Scientist: How does a small helical binder hold a surface where greasy strand side chains lie among acidic loops and exposed backbone? That is the problem posed by ribosome maturation factor RimM from Gammaproteobacteria.

The target: MTYQDDEFILVGNLGRPIGLKGSLKLNSFTRPVDNIKKYSSFFFKKEDSFVSLDLAKITKSGKNLIIFIKDCGSLEMAESIYKGKEIYILRSDIPRQKNKFFWNDLIGLEVIIKSSQKSLGHVDSLMETGSNDVLVIKKSGKEDILIPFIMNQVVIEVTEKSIFIDWEE

The starting binder: QAEAFRRSQYSPEEAVGLRFRAMVRLVRSGRRRQFLYLIEAFGADTAPQLLDYLSEQPDEDDREVRREIRREVLPYYRALLAQ

Backbone model:
């Protein structure tokens, strides 16, 4: 069975091998970083296809997450096959929550002031904060605009192509 | 809120610079509520940090900005500290 590429969500990458028995450092993109441990079905890309990663376990050692792959038992195998690979989960494995959006789903969307229907540009990136993330909006020839992602106060509606906001230019 | 699968595109210095430039523009344009939304997002200590940043490189244009920040932010800052 072949999944569509948009069904896979990037959640981390495999770092350097740890020790001689094939375990690797796990660099998690989840926030908190330990949330990656909640998932059990991981994938990586091999020759333009997503291949299941046969997880044995994920452990924590100090500040590091360490991943053990069931059929990866040597330093050589970790280095040649796994080091540097980006790892993914299925979008369907993420609990659905109303008004929750992935960063990757927001990047590229056009940001429109609801009252005037004027476009401020597109979401280029986000800045992580301790509370609400902040959208970085770019438009050619204009200074970057920062929009806090606060649903129902600043952000009124998110569609497939656009973010409508209550904001003054 | 945006979901927690993310990685930073900015060094700490780049992020701070972007933040402060955007906030100064809001103050200069009289966008008080929008400025306060960014304070809430970045944290209450952002306003004194911005004031420190502006006083390290004093410019005549920045005097008005510093005065406006103190006028617009100090009442809310005091309210935050009282909680």
């Amino acid at each position: 069975m072949t999944y569509q590429d948009d069904e896979f969500i990037l959640v981390g990458n495999l770092g350097r091998p740890i020790g001689l028995k094939g375990s690797l450092k796990l660099n998690s993109f989840t926030r908190p970083v330990d949330n990656i441990k909640k998932y059990s079905s991981f994938f990586f890309k091999k020759e333009d296809s997503f291949v299941s990663l046969d997880l044995a376990k994920i452990t924590k050692s100090g500040k590091n997450l360490i991943i053990f792959i069931k059929d990866c038992g040597s330093l050589e195998m970790a280095e040649s096959i796994y080091k540097g690979k980006e790892i993914y989960i299925l979008r369907s494995d993420i609990p659905r929550q109303k008004n929750k959006f992935f960063w990757n789903d927001l990047i590229g969307l056009e940001v429109i002031i609801k009252s005037s229907q004027k476009s401020l540009g597109h979401v280029d990136s986000l800045m992580e904060t301790g509370s609400n993330d902040v959208l970085v909006i770019k438009k050619s020839g204009k200074e970057d605009i920062l929009i806090p992602f606060i649903m129902n106060q600043v952000v009124i509606e998110v569609t497939e192509k656009s973010i409508f906001i209550d904001w003054e230019e | 809120q945006a979901e927690a699968f993310r990685r930073s595109q900015y060094s700490p210095e780049e992020a701070v610079g972007l933040r402060f430039r955007a906030m100064v523009r809001l103050v200069r344009s009289g966008r008080r509520r929008q400025f306060l939304y960014l304070i809430e997002a970045f944290g209450a200590d952002t306003a004194p940090q911005l004031l420190d940043y502006l006083s390290e490189q004093p410019d005549e244009d920045d005097r008005e900005v510093r005065r406006e920040i103190r006028r617009e932010v100090l009442p809310y800052y005091r309210a935050l500290l009282a909680q």

Colleague: Every structure and outcome here is computed, with no affinity measurements behind it. Each variant is compared with the parent, the leading design at that point.

Scientist: What does Arg6→Gly + Arg7→Asn + Leu18→Lys + Phe42→Ile do?

Colleague: Predicted affinity decreases. Lys18 forms a salt bridge with target Asp144 but gives up leucine's contacts with Val136 and Leu146. Gly6 loses target Trp103, and Ile42 only grazes the surface. Lost nonpolar contact may outweigh the new charge pair.

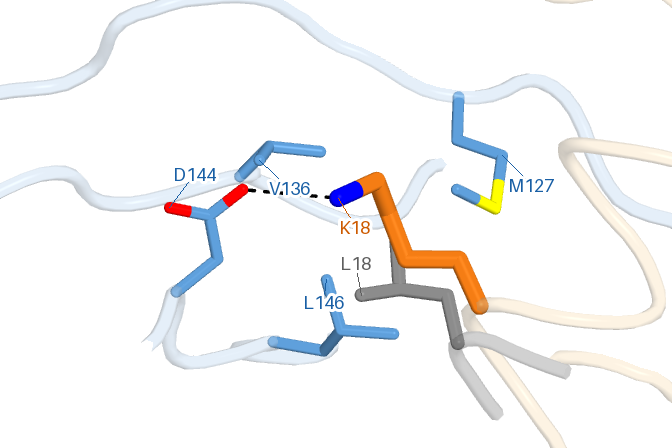
Leu18→Lys near target Met127, Val136, Asp144 and Leu146, with the old side chain gray, the new one orange and target residues blue. The close-ups each come from a single predicted structure, whose polar contacts are dashed; some don't hold up in repeat predictions, and the text doesn't count them.

Scientist: And Phe5→Tyr + Gln9→Glu?

Colleague: Predicted affinity is essentially unchanged. In the binder's opening loop, Phe5 lies against target Ile9, Val11, Thr30, Ile94 and Phe102; tyrosine touches Ile9 and Leu10 instead. Position 9 stays peripheral.

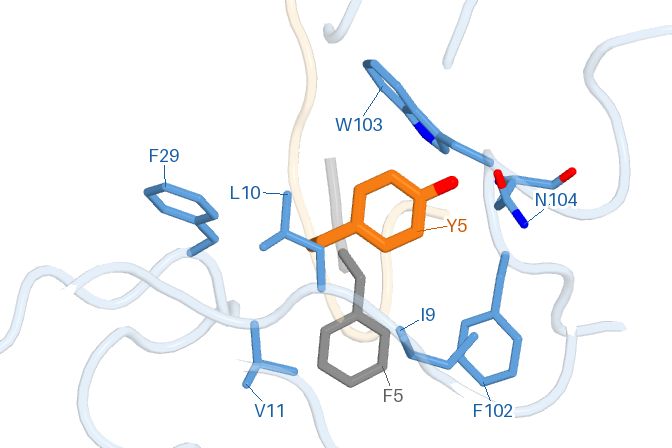
Phe5→Tyr beside target Ile9, Leu10, Val11 and Phe102.

Scientist: What about Glu3→Ile + Arg25→Glu + Arg31→Lys?

Colleague: Predicted affinity decreases. Arg25, on the first helix, pairs with target Glu143; glutamate loses that bridge and plausibly repels its former partner. Ile3 also drops a backbone hydrogen bond to target Phe101, and Lys31 lacks the salt bridge to target Glu168.

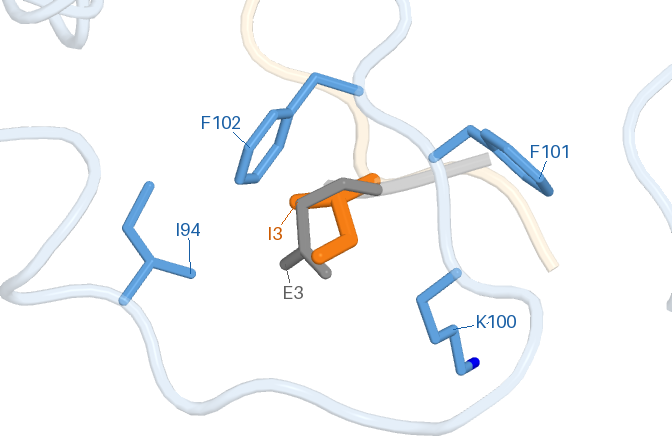
Glu3→Ile beside target Phe101 and Phe102.

Scientist: Ala2→Asn + Phe5→Leu + Leu18→Met?

Colleague: Predicted affinity holds about level. Asn2 finds no lasting partner, Met18 retains target Met127 and Val136, and Leu5 leaves phenylalanine's hydrophobic patch. The contacts don't explain why that costs so little.

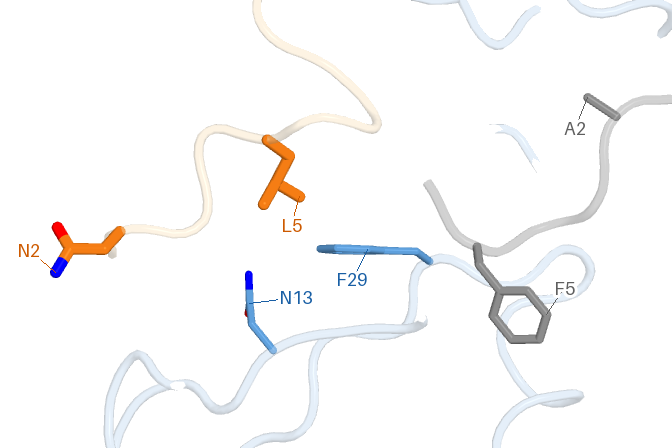
Phe5→Leu and Ala2→Asn with target Asn13 and Phe29, the old binder overlaid on the new pose.

Scientist: How does Arg25→His + Gln34→Ile fare?

Colleague: Predicted affinity decreases sharply, and no reliable bound arrangement emerges. Histidine is shorter than arginine and mostly neutral, a poor partner for target Glu143. Isoleucine's side chain cannot replace Gln34's hydrogen bond to the backbone of target Glu168. Either could matter.

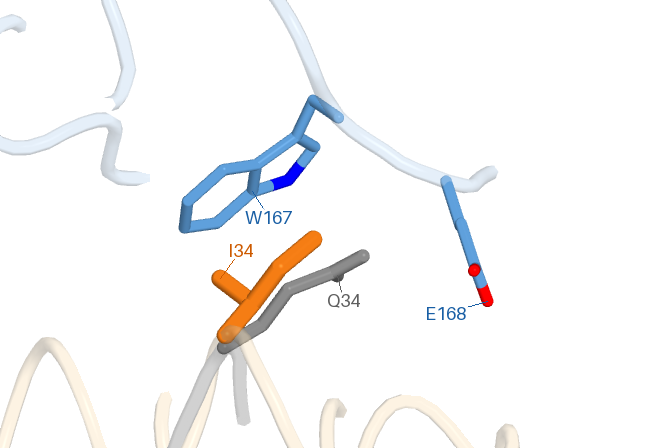
Gln34→Ile near target Trp167 and Glu168, overlaid on the parent's pose.

Scientist: What happens with Leu18→Phe + Leu38→Phe?

Colleague: Predicted affinity decreases. Phe18 loses target Val136, while Phe38, on the second helix, adds target Trp167 to Leu146 and Pro148. The binder shifts, and Arg25 loses its hydrogen bond to the backbone of target Asp144. Together the rings may be too bulky.

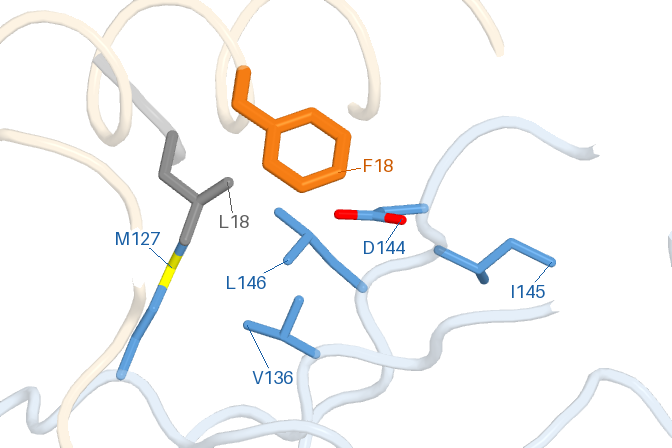
Leu18→Phe among target Met127, Val136, Asp144 and Leu146.

Scientist: And Gln1→Arg + Ala4→Asn + Tyr10→Gln + Arg31→Met?

Colleague: There is a large decrease in predicted affinity, with no dependable placement. The parent's Tyr10 hydrogen-bonds to target Ser125 and rests against Val136, so losing that ring is one suspect. Methionine also cannot pair with target Glu168.

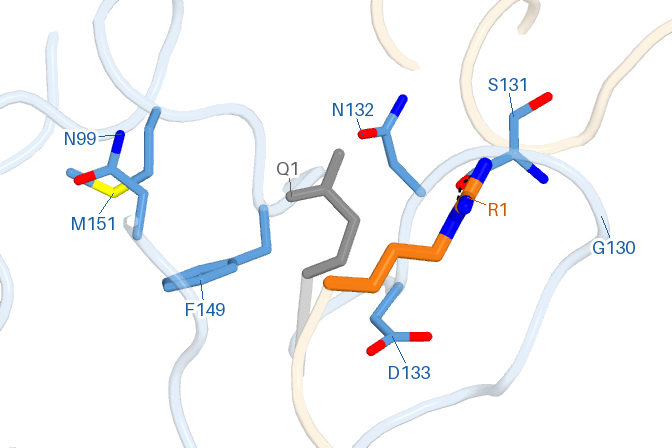
Gln1→Arg near target Ser131, Asn132 and Asp133.

Scientist: What of Gln1→Arg + Gln34→Asn + Glu40→Gln?

Colleague: Predicted affinity increases, making this the parent. Position 1, previously loose, now hydrogen-bonds to the backbone of target Ser131, and Gln40 touches target Ile150. Asn34 and binder residues 32 and 33 add backbone hydrogen bonds to target Glu168, although binder Arg31 loses its salt bridge. The shorter amide may seat the helix better, but no substitution is isolated.

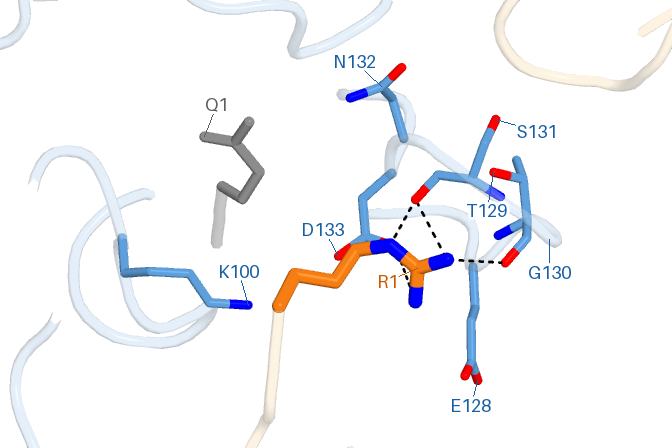
Gln1→Arg beside target Gly130, Ser131 and Asn132, the old binder overlaid on the new pose.

Scientist: Glu3→Asp + Ala22→Pro + Arg31→His + Ala41→Tyr?

Colleague: Predicted affinity decreases steeply, leaving the complex uncertain. Proline could disrupt the first helix where Ala22 meets target Leu146. Tyrosine could crowd target Thr129 and Ser131, which hydrogen-bond to Ala41's backbone.

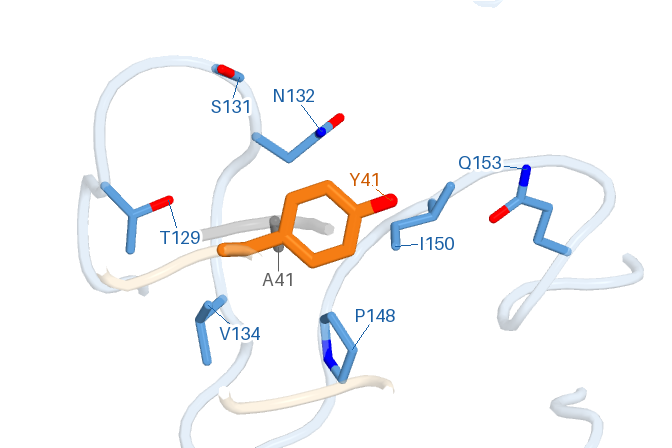
Ala41→Tyr near target Thr129, Ser131 and Asn132.

Scientist: What does Arg31→His + Arg32→Met do?

Colleague: It leaves predicted affinity about the same. His31 still touches target Glu168 and Glu169, though a hydrogen bond goes. Position 32 bonds to target Glu168 through its backbone, which methionine supplies too. Neither arginine seems essential.

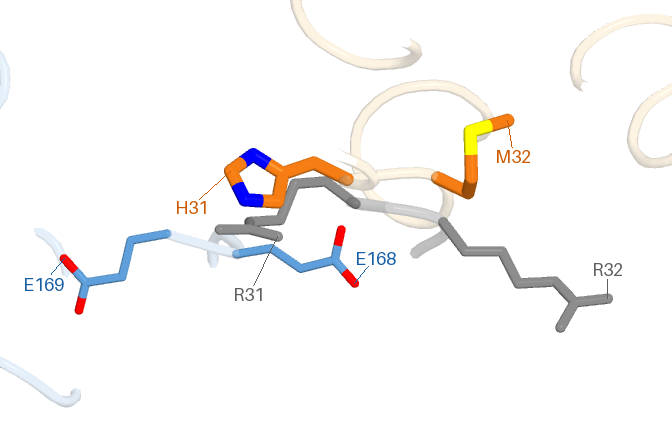
Arg31→His and Arg32→Met beside target Glu168 and Glu169.

Scientist: And Tyr37→Asp + Phe42→Met?

Colleague: Predicted affinity increases, and both carry forward. Tyr37 lies along target Ile150, Gln153 and Val154; aspartate keeps Val154 and hydrogen-bonds to Gln153. Met42 surrenders phenylalanine's hydrophobic contacts, and Leu18 loses some, while Leu26 reaches target Trp167. The polar bond may help, but the contacts only partly explain the gain.

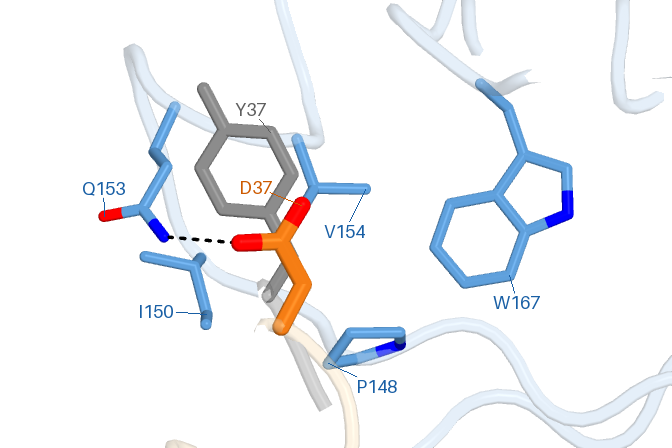
Tyr37→Asp near target Ile150, Gln153 and Val154.

Scientist: How about Ala2→Asn + Gln9→Arg + Arg19→Leu + Arg31→Gln?

Colleague: Predicted affinity increases, so this becomes the parent. Arg9 trades a hydrogen bond with target Ser125 for a salt bridge with Asp124. Leu19 settles against target Met127, which arginine only brushed. Asn2, idle in the earlier variant, now hydrogen-bonds to the backbone of target Phe101. These gains plausibly outweigh Gln31's retreat from the target's acidic tail.

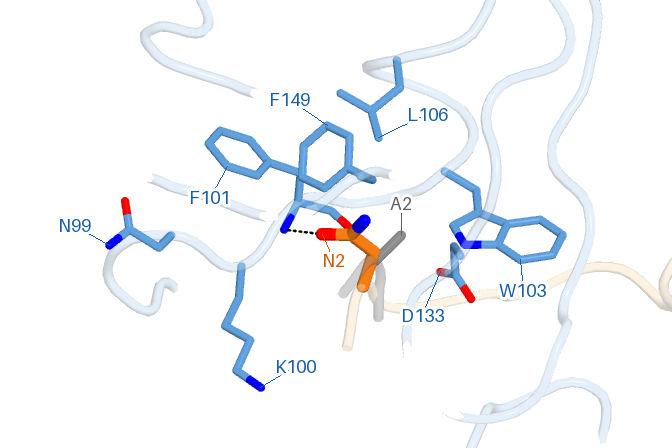
Ala2→Asn beside target Phe101, Trp103 and Phe149.

Scientist: Leu19→Arg + Arg21→Trp + Asn34→Pro + Ala41→Arg?

Colleague: Predicted affinity decreases greatly, and the binder cannot be placed with confidence. Tryptophan cannot keep Arg21's salt bridge to target Glu143, proline lacks Asn34's hydrogen-bond donors, and arginine may crowd the loop beside position 41. Leu19's fit against target Met127 is probably lost too.

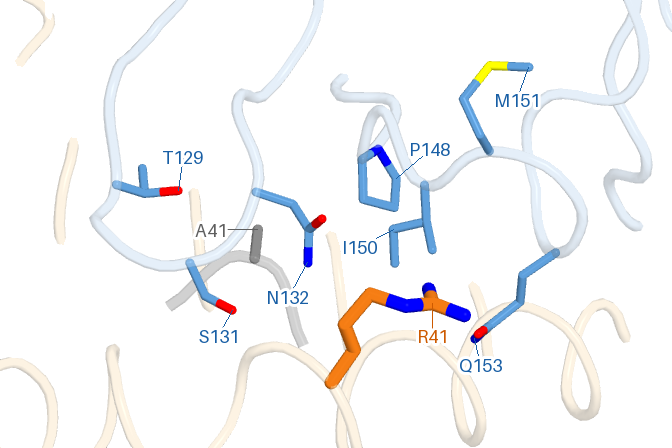
Ala41→Arg near target Thr129, Ser131 and Asn132, overlaid on the parent's pose.

Scientist: And Glu3→Lys + Arg9→Phe + Arg25→Asp + Leu38→Arg?

Colleague: The decrease in predicted affinity is large, with no trustworthy complex. The substitutions remove the positive partners of target Asp124 and Glu143, and put a charge where Leu38 meets nonpolar target Leu146 and Pro148. Any of these could contribute.

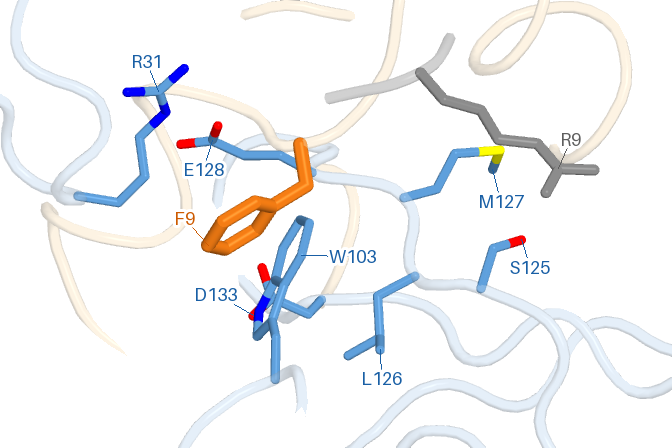
Arg9→Phe near target Ser125, Leu126 and Met127, overlaid on the parent's pose.

Scientist: What about Asn2→Gln + Tyr76→Phe?

Colleague: Predicted affinity hardly moves, so the parent stays. Gln2 touches target Lys100 and Phe102, and binder residues 2 and 3 lose their hydrogen bonds to the target backbone. New contacts from binder Leu38 and Met42 may compensate. Position 76 scarcely meets the target either way.

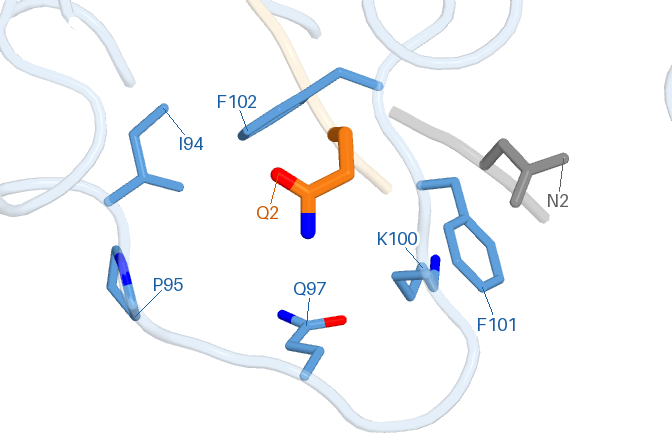
Asn2→Gln near target Lys100, Phe101 and Phe102, the old binder overlaid on the new pose.

Scientist: Which design comes out ahead?

Colleague: The one carrying Gln1→Arg + Ala2→Asn + Gln9→Arg + Arg19→Leu + Arg31→Gln + Gln34→Asn + Tyr37→Asp + Glu40→Gln + Phe42→Met. Its predicted affinity is far above the starting binder's, and its interface is confidently modelled.

Its sequence: RNEAFRRSRYSPEEAVGLLFRAMVRLVRSGQRRNFLDLIQAMGADTAPQLLDYLSEQPDEDDREVRREIRREVLPYYRALLAQ

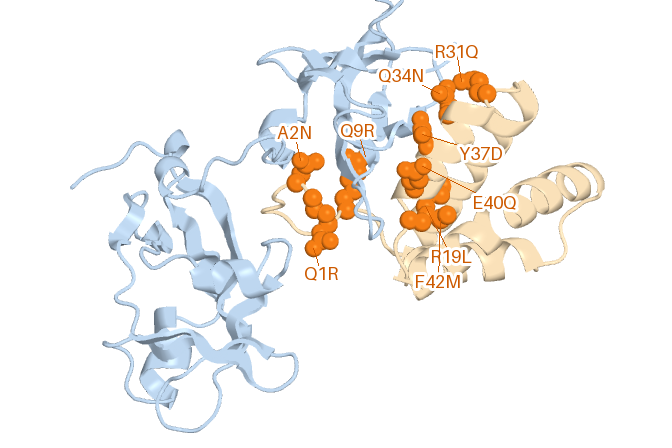
The final complex, target pale blue and binder pale orange, with side chains that differ from the start as orange spheres.

Scientist: So what does this target want from a binder?

Colleague: Substitutions always come in groups here, so each assignment is an inference. The predictions favor arginines at binder positions 9, 21 and 25, facing target Asp124 and Glu143. They favor a nonpolar center, with Tyr10, Leu18 and Leu19 around target Met127, and Ala22 and Leu38 against target Leu146. Short polar side chains suit positions 34 and 37, bonding to target Glu168 and Gln153, while a small residue at 41 lets the backbone approach the target loop around Ser131. Positions 5, 31 and 32 appear tolerant. The predictions argue against acids at 25, charges at 18 or 38, paired aromatic rings at those two sites, bulk at 41 and prolines in the contacting helices.